Interviewer: A lone tryptophan marks the tail of our target, a stress-response A/B barrel domain-containing protein from Thalassospira. The binder is an antibody Fv.

Target: MLRHIVLLQISDAVPASEIDGLLRELSEVALETPGIRAFVGGPKTPGSGMSQGFTHALTIDFTDALARDSYLSGLDKDGVGRRISEMTVGGLGGVLAINIDISDMKAPDDMAPKKLQAKWT

Starting antibody: VH: EVQLVQSGAEVKKPGASVKVSCKASGYTSPSYLSHWVRQAPGQGLEWIGGISVHRGRKKYRRKFQGRVTMTADTSTSTVYMELSSLRSEDTAVYYCTRKNEEDYGFTWIYWGQGTLVTVSS VL: DVQVTQSPSSLSASVGDRVTITCRSSQSEYDDGSSQDLSWYLHKPGKAPQLLIYGESERASGVPDRFSGSGSGTDFTLTISSLQPEDFATYYCLQDQKGTLTFGQGTKVEIK

The two are predicted to dock like this:
Amino acid sequence: MLRHIVLLQISDAVPASEIDGLLRELSEVALETPGIRAFVGGPKTPGSGMSQGFTHALTIDFTDALARDSYLSGLDKDGVGRRISEMTVGGLGGVLAINIDISDMKAPDDMAPKKLQAKWT
Amino acid sequence: EVQLVQSGAEVKKPGASVKVSCKASGYTSPSYLSHWVRQAPGQGLEWIGGISVHRGRKKYRRKFQGRVTMTADTSTSTVYMELSSLRSEDTAVYYCTRKNEEDYGFTWIYWGQGTLVTVSS
Amino acid sequence: DVQVTQSPSSLSASVGDRVTITCRSSQSEYDDGSSQDLSWYLHKPGKAPQLLIYGESERASGVPDRFSGSGSGTDFTLTISSLQPEDFATYYCLQDQKGTLTFGQGTKVEIK
């Protein structure tokens, strides 16, 4: 399982409503994408030190690299990558992304499965 | 705990329309996915269509194209399915299912209780 | 259109039996690992469908460990290792391909 981590330096000139709209759009595409096991995103917390000017983060867990490529391809087809670079300080210079292999970790049991337990207990 | 509550049973004549509602109780989200599925007497489960609420995308099974309309009211967390030009074979239990913003990595886990629609002459 | 064929259509079994249900998808061009989501549901009359297995093999939390899913590509299997009285129901596989849902025909598991 692959964890995709993205940090964004979103310009102070971008309204919060635009950032929220972007995050919701990313979230809906993720909900439709099979092979996504987690999607978390939002602003850094107040008082976060050593942030290097980054203001927002996204974490997406993919089952494999094919799932990641499918998701990113879908966003690119909708022009979301261009929209993100228009919101960041210095375009792509305001985007930092890494992937880590988390295959030794189980999918988080508490992400959604608790909502399905009533019948069997 | 999130529950999907559907509108009550309906009895309709051939040629009429029916509009079934599905509300998420105790939770509101402006961004979610919802689908409608039905089961006619003695038959299996059949997908009708779905809606992506934030993006406003709708997808209908070809069999229902032109007879079904899906809409959402985000202020009440409610999705509607309207089926027109009803026939006796549209007699079925109609289910809604939903993925909320935080339900990544799962398939369709929340289901409404079902709405019986009876089409009789 | 994707077709999903379940086998068998029905079966009779006793409590304690091992039950195997298969599901085959007609469309492999969407089987790239990233656009496929196959799940299994239990459905009883008068109740909503209930999730058992997602992501081909992942058991939903709270589902007993006697339920297991396997398979890849176009061929998938639900196994009930030791059938219990509450397991007599109709079982469906569901394929979700980019927001298009296709159910198998269902497998009715009846008491022998």
């Amino acid at each position: 399982m692959l964890r995709h981590i993205v940090l964004l330096q979103i310009s102070d000139a971008v309204p919060a409503s635009e950032i929220d709209g972007l995050l919701r759009e990313l979230s809906e595409v993720a909900l439709e994408t099979p092979g996504i096991r987690a999607f978390v995103g939002g602003p850094k917390t107040p008082g976060s030190g050593m942030s290097q000017g980054f203001t927002h983060a996204l974490t997406i867990d993919f089952t494999d690299a094919l799932a990641r490529d499918s998701y990113l391809s879908g966003l690119d087809k909708d022009g979301v990558g261009r929209r993100i670079s228009e919101m960041t300080v210095g375009g792509l210079g305001g985007v930092l992304a890494i992937n880590i292999d988390i295959s030794d970790m189980k999918a988080p049991d508490d992400m959604a499965p608790k909502k399905l337990q009533a019948k069997w207990t | 705990e999130v529950q999907l509550v559907q509108s009550g049973a309906e009895v309709k004549k051939p040629g009429a329309s029916v509009k079934v509602s599905c509300k998420a109780s105790g939770y509101t989200s402006p961004s979610y996915l919802s689908h409608w599925v039905r089961q006619a007497p003695g038959q299996g489960l059949e997908w009708i269509g779905g809606i992506s609420v934030h993006r406003g995308r709708k997808k209908y099974r070809r069999k229902f194209q032109g007879r079904v309309t899906m809409t959402a009211d985000t202020s009440t967390s409610t999705v509607y399915m309207e089926l027109s030009s009803l026939r006796s074979e549209d007699t079925a239990v109609y289910y809604c299912t939903r993925k909320n913003e935080e339900d990544y990595g799962f398939t369709w886990i929340y289901w409404g209780q079902g709405t019986l629609v009876t089409v009789s002459s | 259109d994707v077709q999903v064929t379940q086998s068998p259509s029905s079966l009779s079994a006793s409590v304690g039996d091992r039950v195997t249900i298969t599901c085959r998808s007609s469309q492999s061009e969407y089987d790239d690992g990233s656009s496929q989501d196959l799940s299994w549901y239990l459905h009883k009359p008068g109740k909503a469908p209930q999730l058992l297995i997602y992501g081909e093999s992942e058991r939903a939390s709270g589902v007993p460990d006697r339920f297991s899913g396997s398979g890849s590509g176009t061929d998938f299997t639900l196994t009930i290792s030791s059938l219990q009285p509450e397991d007599f129901a109709t079982y469906y596989c569901l394929q979700d391909q980019k927001g298009t849902l296709t159910f198998g025909q269902g497998t009715k598991v009846e008491i022998k």

Designer: That is Trp120, which lies against framework residues L:Leu42 and L:Phe67. H: and L: mark the heavy and light chains, each numbered sequentially, and target residues have no prefix. All structures and binding effects here are computed, not measured, and may be mistaken.

Interviewer: H:Leu33 in CDR-H1 rests on Leu31 and Glu32. Pick the word for H:Leu33Ala's predicted binding: stronger or weaker?

Designer: Much weaker, with no reliable pose. Alanine is probably too short to cover Leu31.

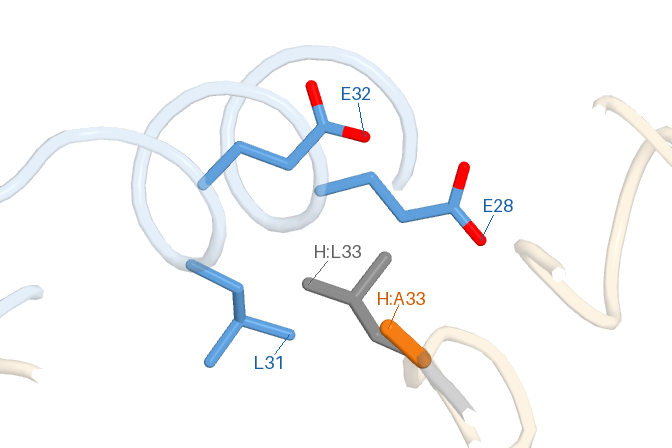
H:Leu33Ala is overlaid on the earlier pose, with the old side chain gray, the new one orange, and target residues Glu28, Leu31 and Glu32 blue. These views use one predicted model apiece and draw its polar contacts as dashes; the discussion ignores those that don't recur across predictions.

Interviewer: Real talk, is swapping that same leucine for aspartate, H:Leu33Asp, bad news?

Designer: Yes, predicted binding suffers badly, again without a dependable pose. A negative charge likely suits neither Leu31 nor the nearby glutamates.

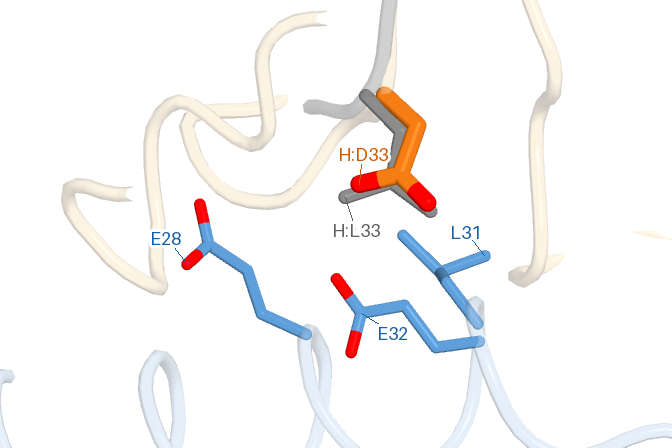
H:Leu33Asp is overlaid on the earlier pose beside Glu28, Leu31 and Glu32.

Interviewer: What affinity change is expected for H:Leu33Ile?

Designer: A decrease. Isoleucine still meets Leu31 and Glu32, so the contacts don't explain it.

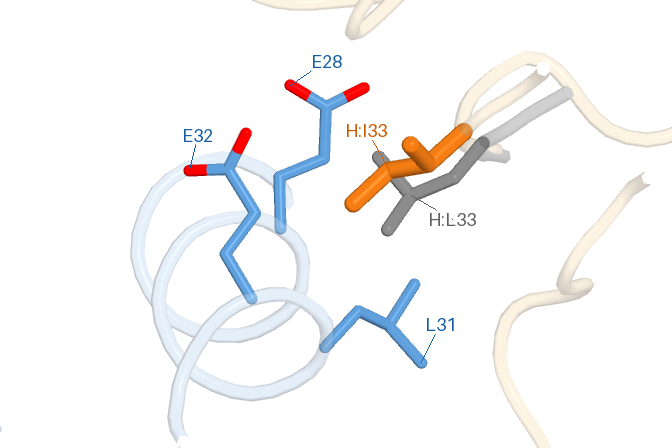
H:Leu33Ile appears with Glu28, Leu31 and Glu32.

Interviewer: H:Pro30 in CDR-H1 touches Arg24. Does H:Pro30Tyr bind better or worse than the parent sequence?

Designer: Neither; predicted binding is about equal. Tyrosine hydrogen-bonds to Asp20 and contacts Leu23 and Arg24, but H:His54 loses Gly21 and Glu25, perhaps cancelling the gain. Proline stays.

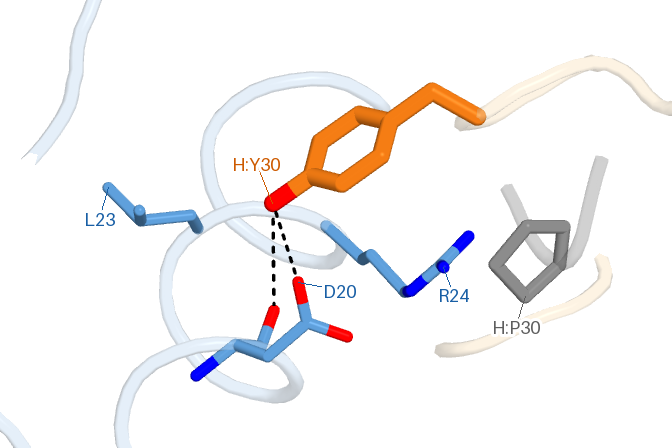
H:Pro30Tyr appears with Asp20, Leu23 and Arg24, the old binder overlaid on the new pose.

Interviewer: Next door, H:Ser31 lies against Arg24 and Glu28. Is H:Ser31His going to bind worse?

Designer: Yes, the prediction is worse. Histidine keeps only Arg24, the pose shifts, and H:Tyr104 leaves Ser27, Ala30 and Leu31. The ring may be too bulky to fit beside Glu28.

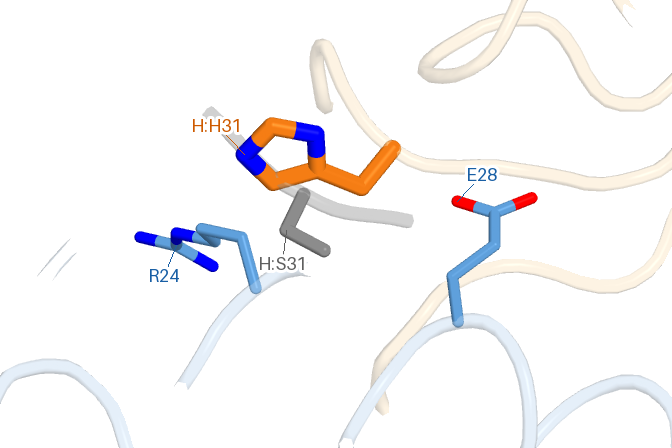
H:Ser31His appears with Arg24 and Glu28.

Interviewer: H:Lys99 in CDR-H3 hydrogen-bonds to Leu31's backbone. H:Lys99Gly would impair recognition: true?

Designer: True, severely in the prediction, and no trustworthy pose emerges. Glycine has no side chain to make that bond and may also loosen the loop.

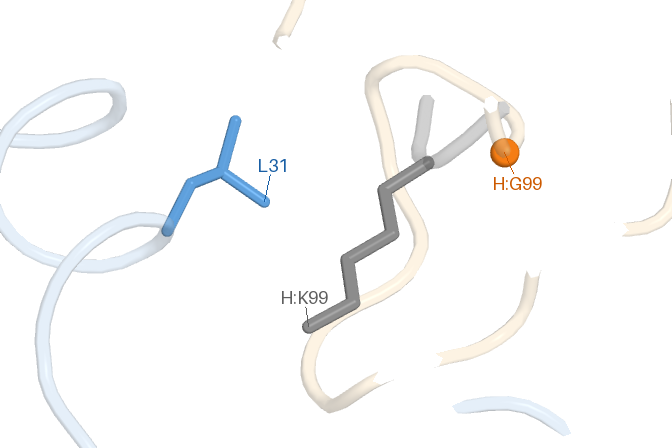
H:Lys99Gly appears with Leu31.

Interviewer: L:Ser35 in CDR-L1 grazes Pro34. Stronger or weaker with L:Ser35Ala?

Designer: Stronger, as modelled, so this mutant becomes the parent sequence. Alanine settles on Leu66 and Ala67, a nonpolar patch that plausibly prefers it to serine. The pose also shifts, with H:Glu101 replacing H:Tyr104 at Ser27 and Leu31.

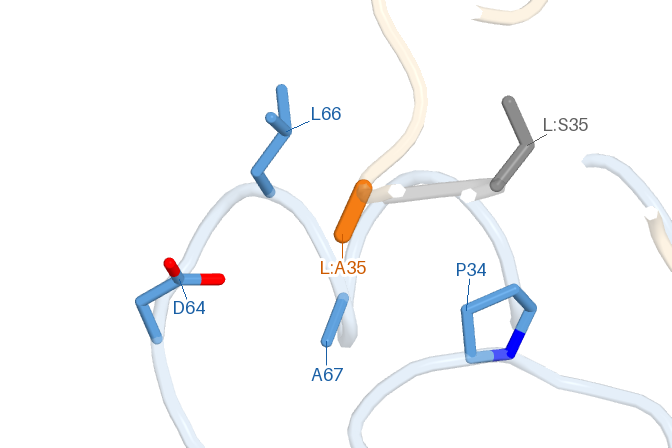
L:Ser35Ala appears with Pro34, Asp64, Leu66 and Ala67, the old binder overlaid on the new pose.

Interviewer: H:Glu101 in CDR-H3 now hydrogen-bonds to Ser27 and touches Leu31 and Phe39. What is the expected affinity change for H:Glu101Phe?

Designer: An increase, and the swap carries forward. Phenylalanine nestles among Ser27, Ala30, Leu31, Ile36, Ala38 and Phe39. This mostly hydrophobic pocket probably welcomes a ring, whereas burying a carboxylate is costly. H:Ser31 also gains a hydrogen bond to Glu28.

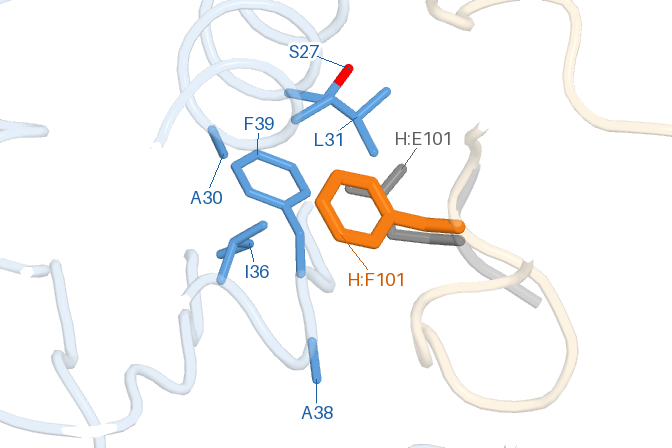
H:Glu101Phe appears with Ser27, Ala30, Leu31, Ile36, Ala38 and Phe39.

Interviewer: L:Gln97 in CDR-L3 just brushes Pro34. Tell me whether L:Gln97Thr leaves binding better or worse.

Designer: Neither, by prediction, so glutamine stays. Threonine is equally peripheral to Pro34, which likely explains the indifference.

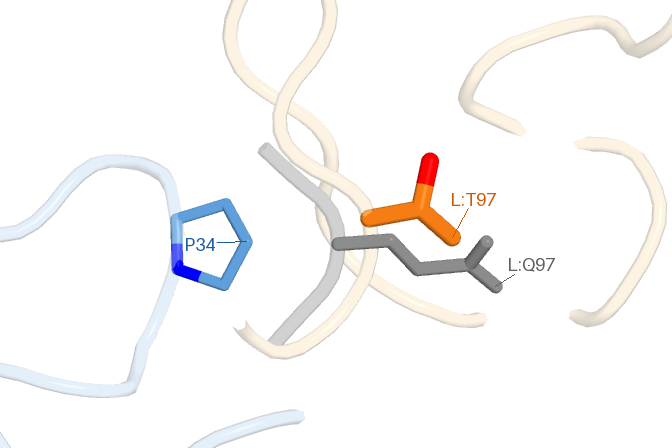
L:Gln97Thr appears with Pro34.

Interviewer: In CDR-H2, H:Val53's backbone bonds to Glu28 and H:Arg57 forms a salt bridge with Asp78. H:Ile109 in CDR-H3 touches Leu116, while L:Ala35 contacts Pro34, Leu66, Ala67 and Ser70. Is H:Val53Glu + H:Arg57Ile + H:Ile109Leu + L:Ala35Val going to bind worse?

Designer: Yes, far worse as computed. H:Leu109 reaches Leu116 and Gln117, but H:Ile57 has no lasting contact, L:Val35 only skims Pro34, and H:Glu53 hardly meets Glu28. The lost salt bridge, lost packing and repulsion between acids could all contribute; no swap can be singled out.

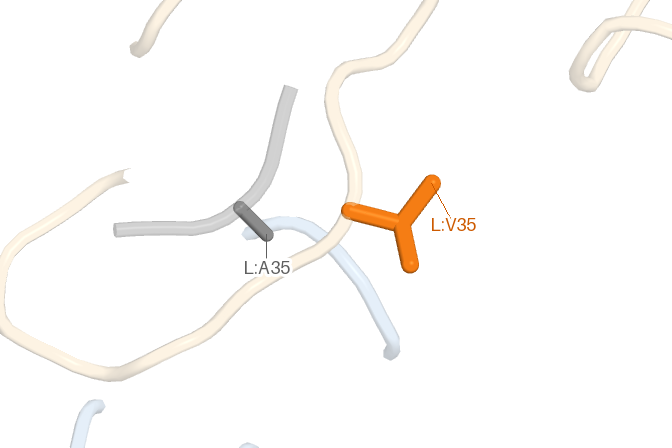
L:Ala35Val appears with the old binder overlaid on the new pose and no target residue near enough to draw.

Interviewer: H:His54 in CDR-H2 contacts Gly21, Arg24, Glu25 and Glu28. H:Phe101 fills its pocket, H:Phe106 in the same loop touches Ala38 and Lys114, and L:Gln36 in CDR-L1 grazes Pro34. H:His54Ser + H:Phe101Leu + H:Phe106Asn + L:Gln36Asn would impair recognition: true?

Designer: True, predicted recognition falls sharply. In a shifted pose, H:Ser54 touches only Glu28 and H:Leu101 misses Ile36 and Ala38. H:Asn106 bonds to the backbones of Ala30 and Thr33, and L:Asn36 remains marginal. Smaller side chains may leave gaps, though the swaps aren't separated here.

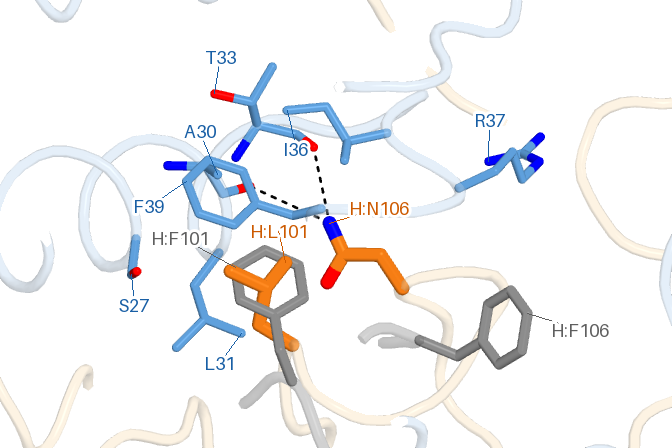
H:Phe101Leu + H:Phe106Asn appears with Ser27, Ala30, Leu31, Thr33, Ile36, Arg37 and Phe39.

Interviewer: H:Ser31 now touches Arg24 and hydrogen-bonds to Glu28. Frankly, is H:Ser31Asn bad news?

Designer: Yes, modelled binding suffers. Like histidine, asparagine keeps Arg24 but loses Glu28, suggesting this spot needs something small.

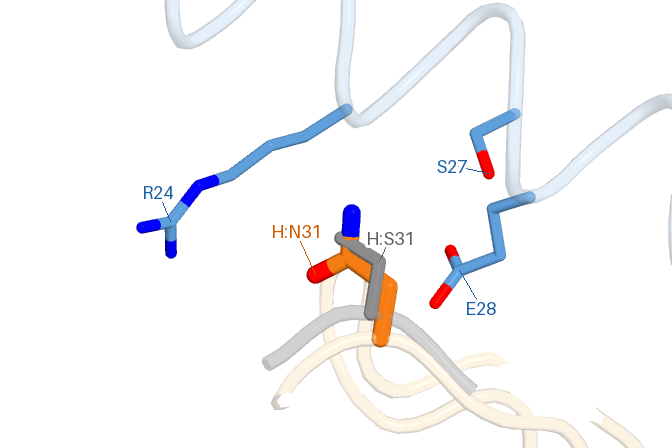
H:Ser31Asn appears with Arg24, Ser27 and Glu28.

Interviewer: What affinity change is expected from H:Phe106Asn alone, replacing the ring on Ala38 and Lys114?

Designer: None to speak of, and the parent sequence stands. Asparagine only brushes Arg37 and Ala38, so the ring seems dispensable. The earlier drop with this swap probably involves its companions.

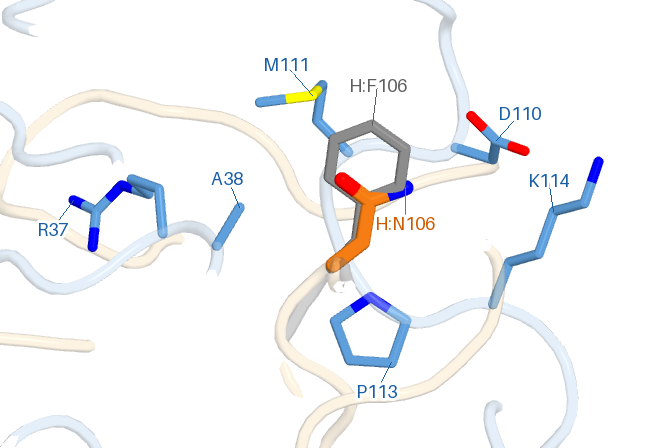
H:Phe106Asn appears with Arg37, Ala38, Asp110, Met111, Pro113 and Lys114.

Interviewer: H:Leu33 covers Leu31 and Glu32, and H:Phe106 meets Ala38 and Lys114. H:Tyr110 in CDR-H3 skims Gln117, as L:Lys98 in CDR-L3 does Glu32, Pro34 and Ser70. Better or worse with H:Leu33Val + H:Phe106Gln + H:Tyr110Val + L:Lys98Arg?

Designer: Neither; predicted binding is about level, and nothing carries forward. H:Val33 keeps Leu31, H:Gln106 and L:Arg98 make glancing contacts, and H:Val110 makes none that persist. Covering Leu31 may suffice in this company, although isoleucine's result shows it is no guarantee.

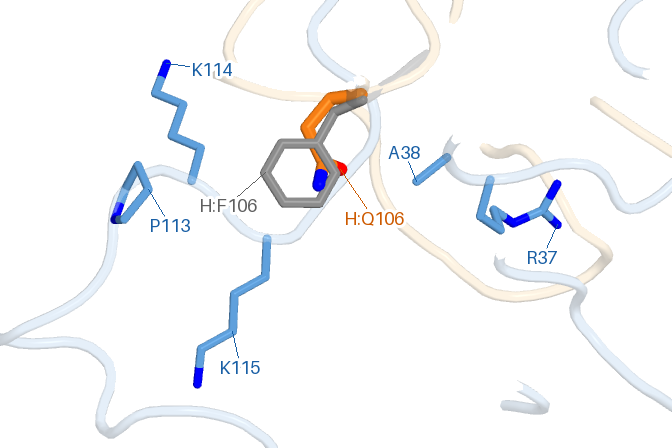
H:Phe106Gln appears with Arg37, Ala38, Pro113, Lys114 and Lys115.

Interviewer: Back to that leucine on Leu31 and Glu32: is H:Leu33Met going to bind worse?

Designer: No, about equally in the prediction, so leucine stays. Methionine keeps both contacts, probably because its flexible nonpolar chain can mimic leucine.

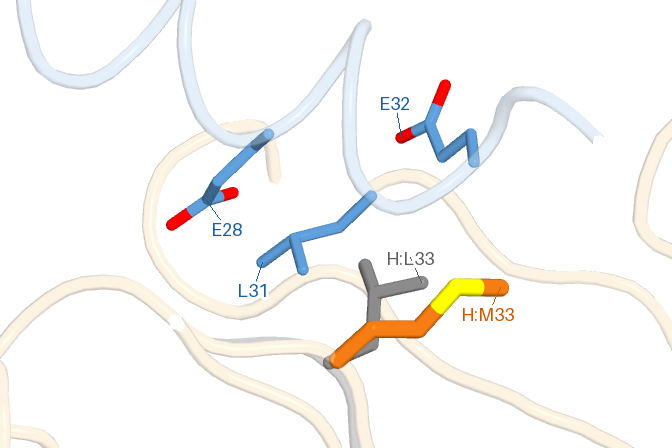
H:Leu33Met appears with Glu28, Leu31 and Glu32.

Interviewer: H:His54 bonds to Gly21 and Glu28 and touches Arg24 and Glu25. H:Phe106 meets Ala38 and Lys114, while L:Asp96 and L:Lys98 in CDR-L3 both graze Pro34. H:His54Phe + H:Phe106Asn + L:Asp96Glu + L:Lys98Pro would impair recognition: true?

Designer: Not true; predicted recognition improves, and all four swaps are kept. H:Phe54 lies on Gly21 and Arg24, retaining the backbone bond to Glu28. H:Asn106 meets Pro113, and L:Glu96 and L:Pro98 close onto Pro34. Snugger packing may explain the gain, but no single swap earns the credit.

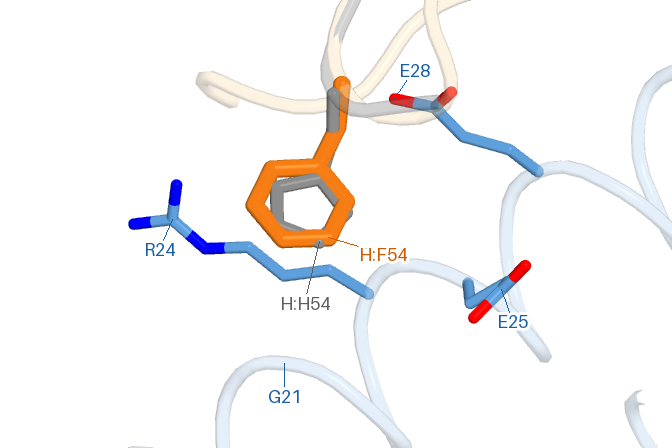
H:His54Phe appears with Gly21, Arg24, Glu25 and Glu28.

Interviewer: Which design comes out best?

Designer: The one carrying H:His54Phe + H:Glu101Phe + H:Phe106Asn + L:Ser35Ala + L:Asp96Glu + L:Lys98Pro. It is predicted to bind far better than the start, with a confidently modelled interface.

Final antibody: VH: EVQLVQSGAEVKKPGASVKVSCKASGYTSPSYLSHWVRQAPGQGLEWIGGISVFRGRKKYRRKFQGRVTMTADTSTSTVYMELSSLRSEDTAVYYCTRKNFEDYGNTWIYWGQGTLVTVSS VL: DVQVTQSPSSLSASVGDRVTITCRSSQSEYDDGSAQDLSWYLHKPGKAPQLLIYGESERASGVPDRFSGSGSGTDFTLTISSLQPEDFATYYCLQEQPGTLTFGQGTKVEIK

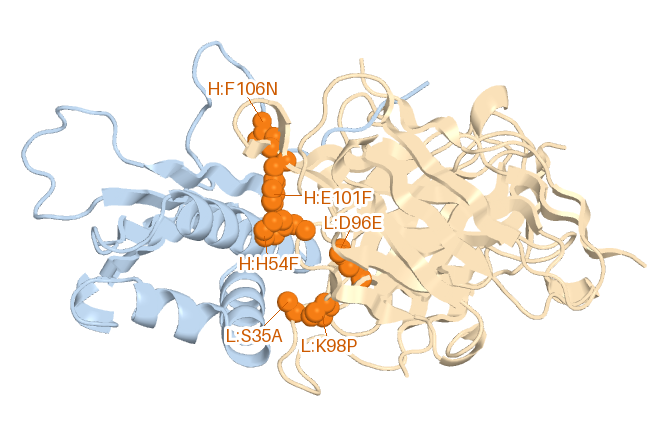
The final complex shows the target in pale blue and the binder in pale orange, with side chains that differ from the start as orange spheres.

Interviewer: So what does this target want from a binder?

Designer: The predictions favor nonpolar cover around Leu31: phenylalanine at H:101 and leucine or methionine at H:33, with H:Lys99 bonding to the target's backbone. They favor small residues at two spots, H:Ser31 beside Glu28 and L:Ala35 against Leu66.

In the final model, H:Arg55 and H:Arg57 pair with the acidic patch around Glu32 and Asp78, H:Phe54 covers Gly21 and Arg24, CDR-L3 meets Pro34, and the light framework cradles Trp120, though their separate contributions are untested. H:106 and L:97 look tolerant.

The predictions argue against alanine, aspartate or isoleucine at H:33, larger residues at H:31, and glycine at H:99.